# Side-chain edits in a minibinder against a protein-tyrosine-phosphatase

The target is a protein-tyrosine-phosphatase from Comamonadaceae.

Target sequence: MRNILMVCTANICRSPMAQIVATQVAQRRGLDRGLRIDSAGTHATKGAPQPDSRAKLALEKRGYKVKKGRSRKVETKDFERFDLILAMDQTNLSTLHALCPAQYHHKLELFLASAQPDVHANEVPDPYYGSAQGFERVLDLCEAGVDALLSRLG

Starting minibinder: GLSSYLSDLGEDEVYRFAIRAVIKSLEKHIKNMYEALKNNEYSEEEKEAIREALEIFIEIYEEAKEEEKQ

This is the structural model for those sequences.
């Protein structure tokens, strides 16, 4: 297992947060050899915006480094290139199933699937219209999902 | 498995279901962001971030509506 893609709708909040957490937690645990973690959206804009400033602030407050990045849409070649494709919510998962060639459907999972039943949430909710606490909740879920993911890989 | 189940459905039906679910999700988020901009508890920095997210989601919504038309 080497290439992992985190997917949400617009690739400006949830999936970049999950990517950043997974990359840096794996590095801290010495689990990053041969591991590539990227993120994308089921949809994206032409402007390829940076992560939401509230997501960036929440990550930095917990000591994560947030590098410049550009949002992007999932491409057909992603389904071949990535070994595991993790959707933040059920809408993301359903969209991926519609886009993904049938031979690669086995790669598609909910991000929090490996964290069940220890985490009571099945999905990472969109924080776009919420307060800073919405972004803190998303980050908590990202950390829990990443813990479960890395244990599964290890 | 799951891929076998999806191949039993018409590809147009699966696509149409997925795009309609995306559109409904986007409409809910856009509505909620407009409501959030009326909320006096947010700072100007938070409202600006919401406006930026709203602009992104409106563009995505418009593209999803075009996809629905085929």
């Amino acid at each position: 297992m080497r290439n992992i893609l985190m997917v949400c709708t617009a690739n400006i909040c949830r999936s970049p947060m999950a990517q950043i957490v997974a990359t840096q937690v794996a590095q801290r645990r010495g689990l990053d050899r041969g591991l590539r973690i990227d993120s994308a959206g089921t949809h994206a804009t032409k402007g390829a915006p940076q992560p939401d400033s509230r997501a960036k602030l929440a990550l930095e407050k917990r000591g994560y480094k947030v590098k410049k990045g550009r949002s992007r849409k999932v491409e057909t070649k992603d389904f071949e290139r990535f070994d595991l494709i993790l959707a933040m919510d059920q809408t993301n998962l359903s969209t991926l199933h519609a886009l993904c060639p049938a031979q690669y459907h086995h790669k598609l999972e909910l991000f929090l699937a490996s964290a069940q039943p220890d985490v009571h949430a099945n999905e990472v909710p969109d924080p776009y219209y919420g307060s800073a606490q919405g972004f803190e909740r998303v980050l908590d879920l990202c950390e829990a999902g990443v813990d479960a993911l890395l244990s599964r890989l290890g | 498995g799951l891929s076998s189940y999806l191949s039993d459905l018409g590809e147009d039906e699966v696509y149409r279901f997925a795009i309609r679910a995306v559109i409904k999700s986007l409409e809910k988020h856009i509505k909620n962001m407009y409501e959030a901009l009326k909320n006096n508890e947010y700072s100007e920095e938070e409202k600006e971030a919401i406006r930026e997210a709203l602009e992104i989601f409106i563009e995505i919504y418009e593209e999803a509506k075009e996809e629905e038309k085929q």

All structures and outcomes described here are computed predictions, and real binding may differ.

## The central face of helices 2 and 3

The first candidate combines the binder edits N32→Y, A49→Y and A53→M, and predicted affinity decreases. Y32 in helix 2 reaches target Y128 as well as Y129. In helix 3, Y49 trades packing against target R54 for a hydrogen bond to D52, while M53 only grazes target Y128. The binder shifts, and its Y42 loses a hydrogen bond to the backbone of target Y129, suggesting that the added bulk displaces it. The starting design remains the current lead.

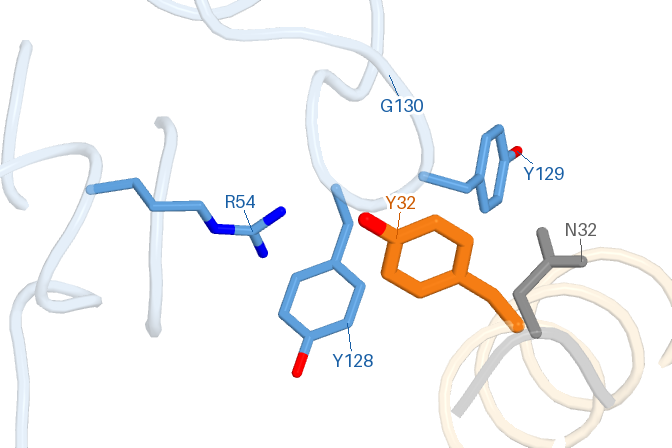
N32→Y near target R54, Y128 and Y129 (blue), with the old side chain gray, the new one orange and the old binder laid onto the new pose. In every panel, a dashed line is a polar contact in that particular model; the text follows the consensus of the predictions, so the two can differ.

With L2→Y, M33→A, Y42→W and I60→M, the binder is predicted to bind far more weakly. In the current lead, M33 lies against target Y128 and Y129, Y42 against target G130 and S131, and I60 against target A10 and the H43–T45 loop; L2 has no stable partner. The candidate cannot be placed reliably, so its contacts cannot identify the damaging edit.

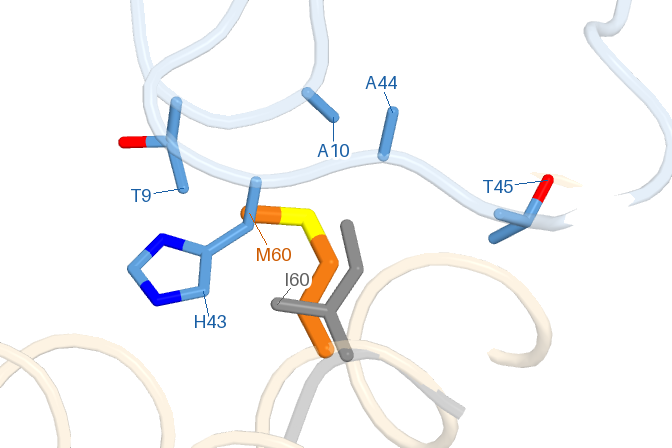
I60→M, laid onto the earlier pose, beside target A10, H43 and T45.

V22→T alone leaves predicted affinity essentially unchanged. The valine, in helix 2, rests against target H43 and T95. Threonine, similar in shape, keeps the H43 contact and hydrogen-bonds to T95, perhaps just repaying the cost of taking its hydroxyl out of water. The current lead keeps V22.

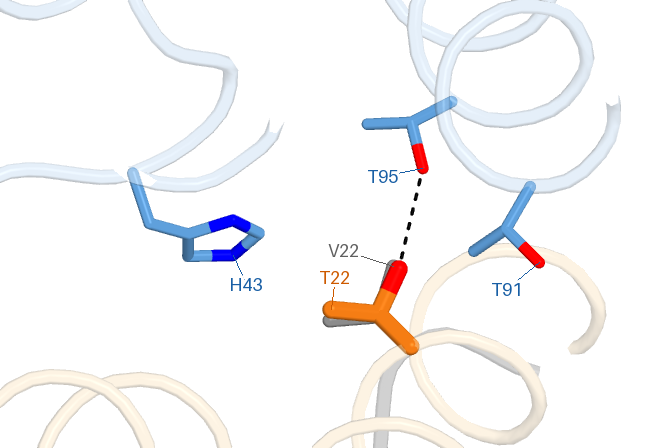
V22→T with target H43, T91 and T95.

## Helix 3 and the target surface from H43 to R54

Predicted affinity decreases sharply with N32→P, A49→V, I56→E and A64→E. No dependable binding arrangement emerges. Proline may disrupt helix 2, and E56 puts a charge where isoleucine meets target I12, T45 and P49. Either is a plausible cause, but neither is tested separately, and the candidate is dropped.

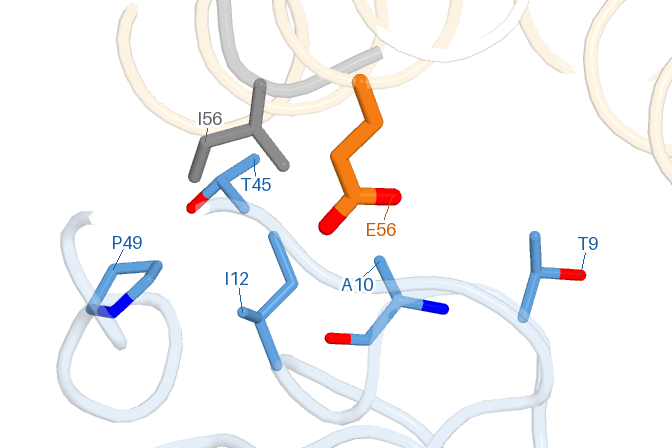
I56→E, laid onto the earlier pose, near target I12, T45 and P49.

The candidate carrying Y15→A, A49→K and E67→D is predicted to bind more weakly. Binder position 15 only brushes target A98 with either side chain. K49 adds a hydrogen bond to target S53 but brings a positive charge against target R54, while the shorter D67 loses the salt bridge to target K73. Poorer electrostatics may therefore outweigh the new bond, and the current lead stands.

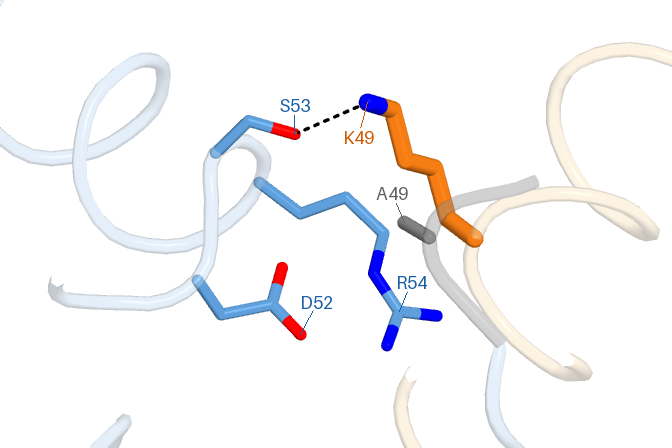
A49→K beside target D52, S53 and R54.

When A64→E is made alone, predicted affinity increases. The alanine scarcely reaches target H43, whereas glutamate lies against it and forms a hydrogen bond, a natural pairing of carboxylate and imidazole. Binder L2 also gains contact with target Q90, L93 and S94. These gains apparently outweigh losses that include binder E67's salt bridge and binder Y42's bond to the target backbone. This candidate becomes the current lead.

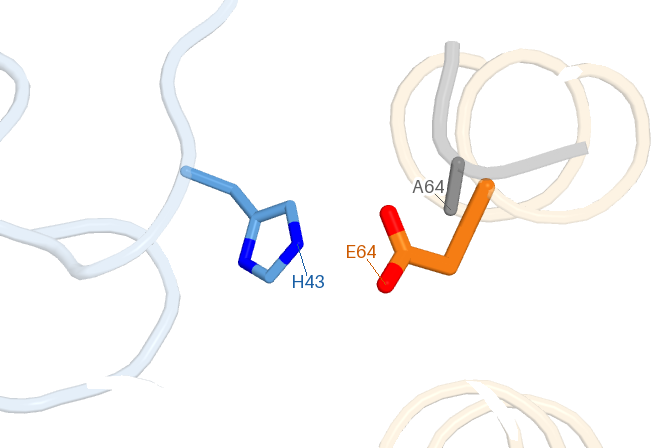
A64→E next to target H43.

## Around target Y128 and Y129

The single edit Y42→W, in the binder loop between helices 2 and 3, greatly decreases predicted affinity. Tryptophan sits against target G130 and S131 just as tyrosine does, so the local contacts do not explain the result. Farther away, binder L2, F17 and V22 lose contact with target L93, S94 and T91, respectively, which may mean that the larger ring alters how the binder sits. Y42 is retained.

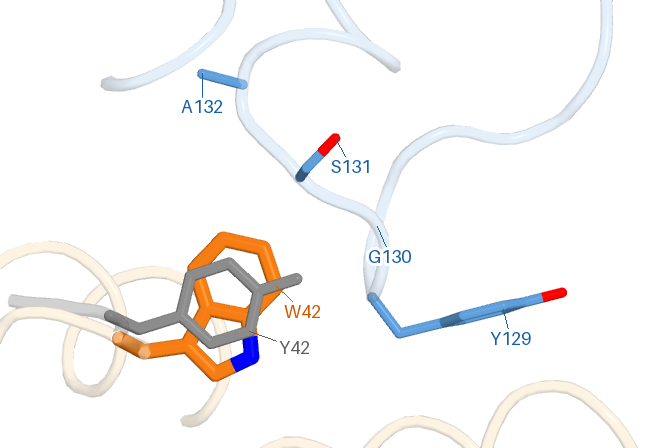
Y42→W with target Y129, G130, S131 and A132.

Together, K28→R, H29→S, N32→G and I50→T give a candidate predicted to bind more tightly. R28 lies against target Y129, where lysine has no lasting contact. S29 preserves the histidine's hydrogen bond to target D126 and also meets Y129, while G32 gives up most of the asparagine's contact with that ring. T50, replacing a marginally engaged isoleucine, hydrogen-bonds to target R54, which binder E46 now meets too. Helix 1 loses some contacts. Smaller residues at binder positions 29 and 32 may make room for the target tyrosines, although no edit can be credited individually. All four pass into the current lead.

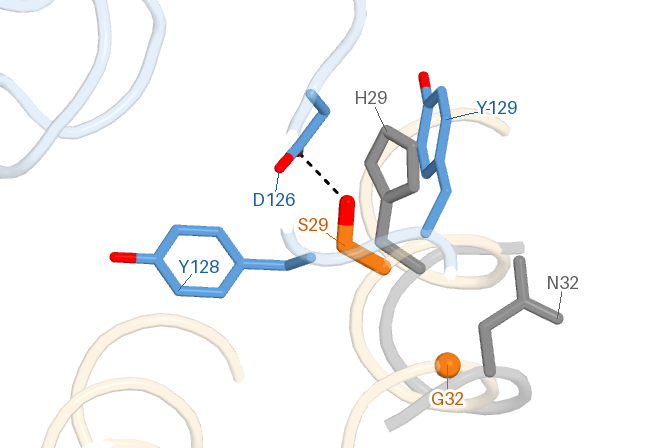
H29→S and N32→G facing target D126, Y128 and Y129.

A large decrease in predicted affinity follows L2→Q, G32→I and M33→Y. Q2 loses the leucine's contact with target Q90. I32 presses against target Y128 and Y129, and Y33 keeps the methionine's contact with Y128, but binder A53 loses its own contact with that ring. Crowding around the target tyrosines is one possible reading, and the edits are discarded.

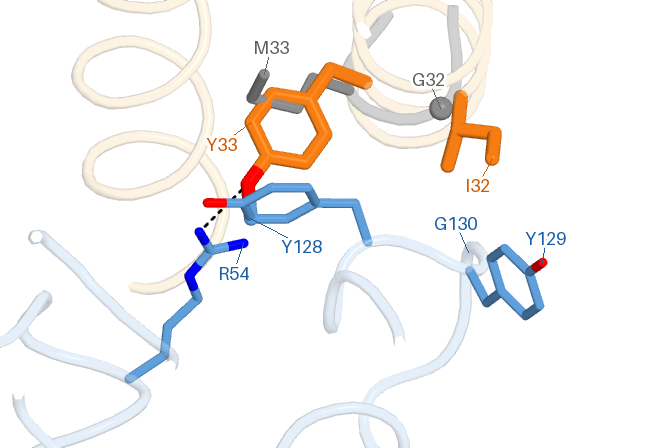
M33→Y and G32→I near target R54, Y128 and Y129.

## Across the face from target A10 to Y129

The combination of A18→L, L26→F and I60→V is predicted to bind much more weakly, and it yields no trustworthy complex. In the current lead, A18 sits against target S94, L26 skims target T9, and I60 touches target A10 and H43. Enlarging the first two while shortening the third may spoil the fit. The current lead is unchanged.

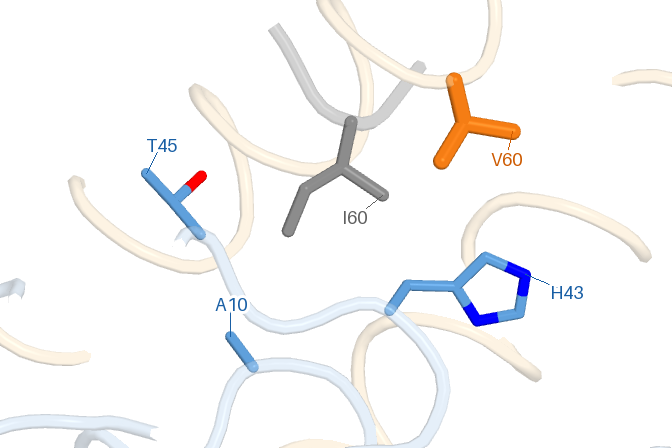
I60→V, laid onto the earlier pose, with target A10, H43 and T45.

For F17→T, G32→Y, A49→Y and I56→L, predicted affinity decreases steeply. Before the edits, F17 grazes target S94 and I56 meets target I12 and A48; afterwards the binder's placement is too uncertain to assign contacts. As in the first candidate, tyrosines occupy the sites facing target Y129 and R54, which again hints at limited room. None of these edits is kept.

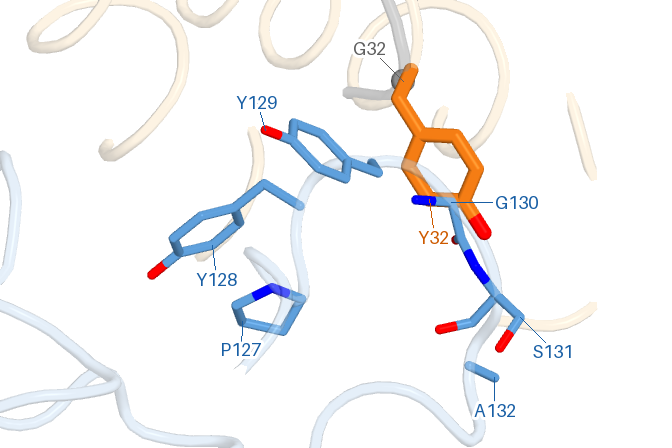
G32→Y, laid onto the earlier pose, along target P127 to A132.

R28→M, E46→R, F57→L and E59→D produce a candidate predicted to bind far more weakly. Its position on the target is unresolved, leaving only the old contacts as a guide. The edits remove the arginine beside target Y129, put a like charge near target R54 and take away the aromatic ring against target A10 and Y128. Any of these could matter, whereas binder E59 has little contact to lose. The candidate is set aside.

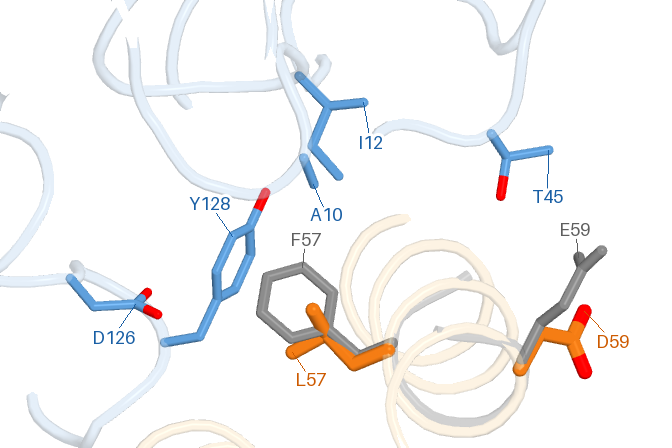
F57→L and E59→D, laid onto the earlier pose, near target A10, T45 and Y128.

With L6→S, S29→I, G32→F and A53→L, predicted affinity decreases greatly, and no clear binding mode appears. Isoleucine cannot reproduce the serine's side-chain hydrogen bonding, so the link to target D126 is probably lost. F32 and L53 may also crowd target Y128, while binder L6 has only a glancing contact with target S94 to give up. The current lead stays.

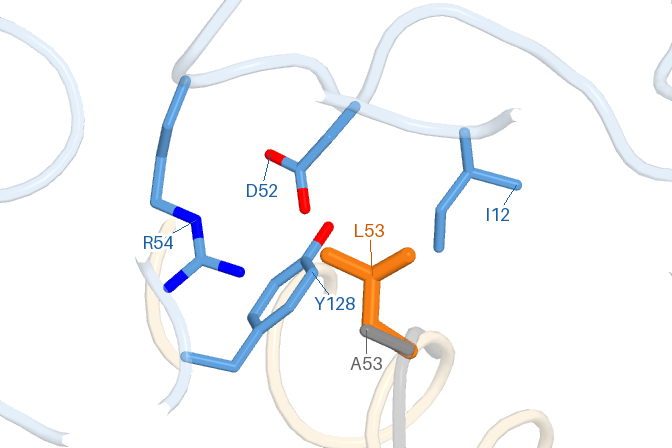
A53→L, laid onto the earlier pose, among target I12, D52, R54 and Y128.

The candidate with S3→L, F57→Y and I60→M is predicted to bind more tightly. Unlike the unengaged serine, L3 settles against target L93, H97 and L108, and binder L2 and L6 regain their contacts nearby. Y57 keeps the ring's packing with target A10 and Y128 and adds a hydrogen bond to target D126. Flexible M60 retains target A10 and H43 while extending to T9 and T45, though binder I56 loses target I12. Each edit adds contact, but their contributions cannot be separated. All three enter the current lead.

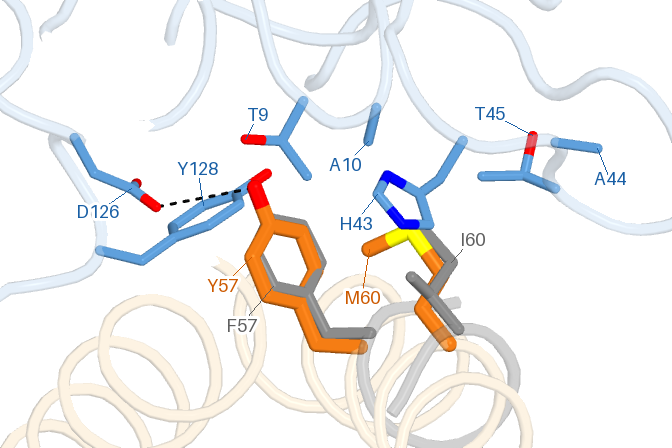
F57→Y and I60→M with target T9, A10, H43, T45, D126 and Y128.

## The target helix from Q90 to A98 and the surrounding loops

Y15→M makes no appreciable difference to predicted affinity. Methionine rests against target A98, which tyrosine only skims, and binder A18 gains contact with target S94. Such extra packing near the start of helix 2 seems to count for little, and Y15 stays.

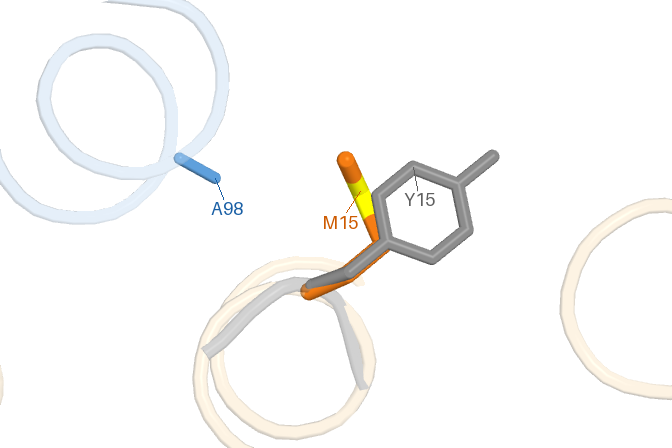
Y15→M beside target A98.

After S25→L, E46→Y and I56→L, the binder is predicted to bind much more weakly. In the current lead, S25 touches target T91 and hydrogen-bonds to target Y129, E46 lies against target R54, and I56 meets target T45 and P49. The candidate has no reliable placement, so the loss of a hydroxyl, a complementary charge or the isoleucine's shape is only a possible explanation. The edits are not carried forward.

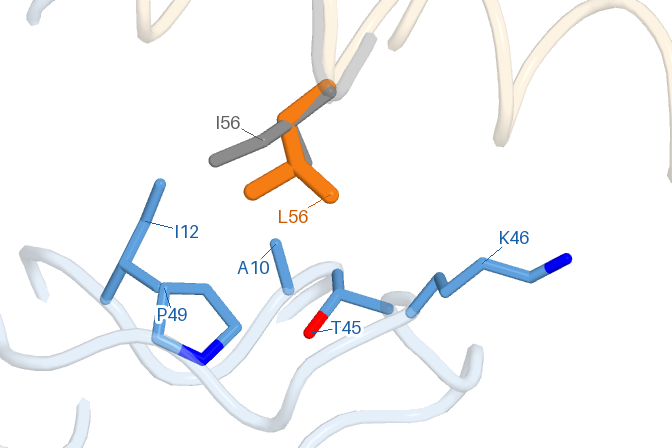
I56→L, laid onto the earlier pose, near target I12, T45 and P49.

## The interface as a whole

The best design overall carries S3→L, K28→R, H29→S, N32→G, I50→T, F57→Y, I60→M and A64→E, and it is predicted to bind far more tightly than the starting design, with a confidently modelled interface.

Final sequence: GLLSYLSDLGEDEVYRFAIRAVIKSLERSIKGMYEALKNNEYSEEEKEATREALEIYIEMYEEEKEEEKQ

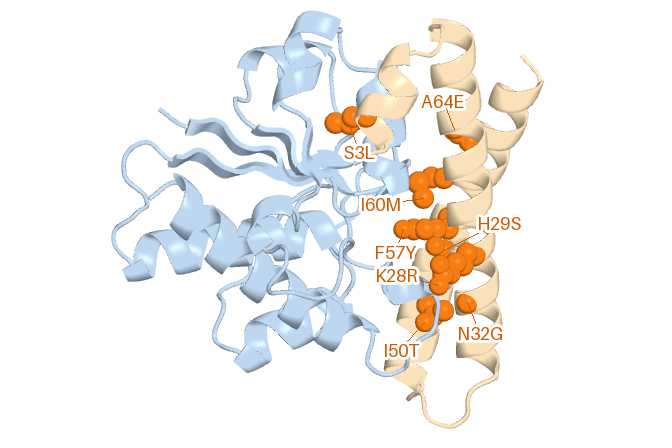
The final complex, with the target pale blue, the binder pale orange and the side chains that differ from the start shown as orange spheres.

The predictions favor a binder that engages this target with all three helices. Helix 1 offers leucines at positions 2, 3 and 6 to the target surface around L93, S94 and H97. Helix 2 accommodates target Y128 and Y129 with small residues, namely hydrogen-bonding serines at 25 and 29 and glycine at 32, alongside the longer R28 and M33. Helix 3 surrounds target R54 with acidic E46, small A49 and polar T50, and keeps A53 small against target Y128. It then presents hydrophobic I56 and M60 to the target loop around T45, a tyrosine at 57 that reaches target D126, and a glutamate at 64 for target H43.

The clearest evidence, from single edits, favors glutamate over alanine at binder position 64 and tyrosine over tryptophan at 42, while positions 15 and 22 tolerate the single edits tried. Less directly, the combined edits argue against proline at 32, larger side chains at 32, 49 and 53, hydrophobic replacements for the serines at 25 and 29, and replacing M33, E46 or I56. In these predictions, extra bulk near target Y128, Y129 and R54 is generally disfavored even when it makes new contacts.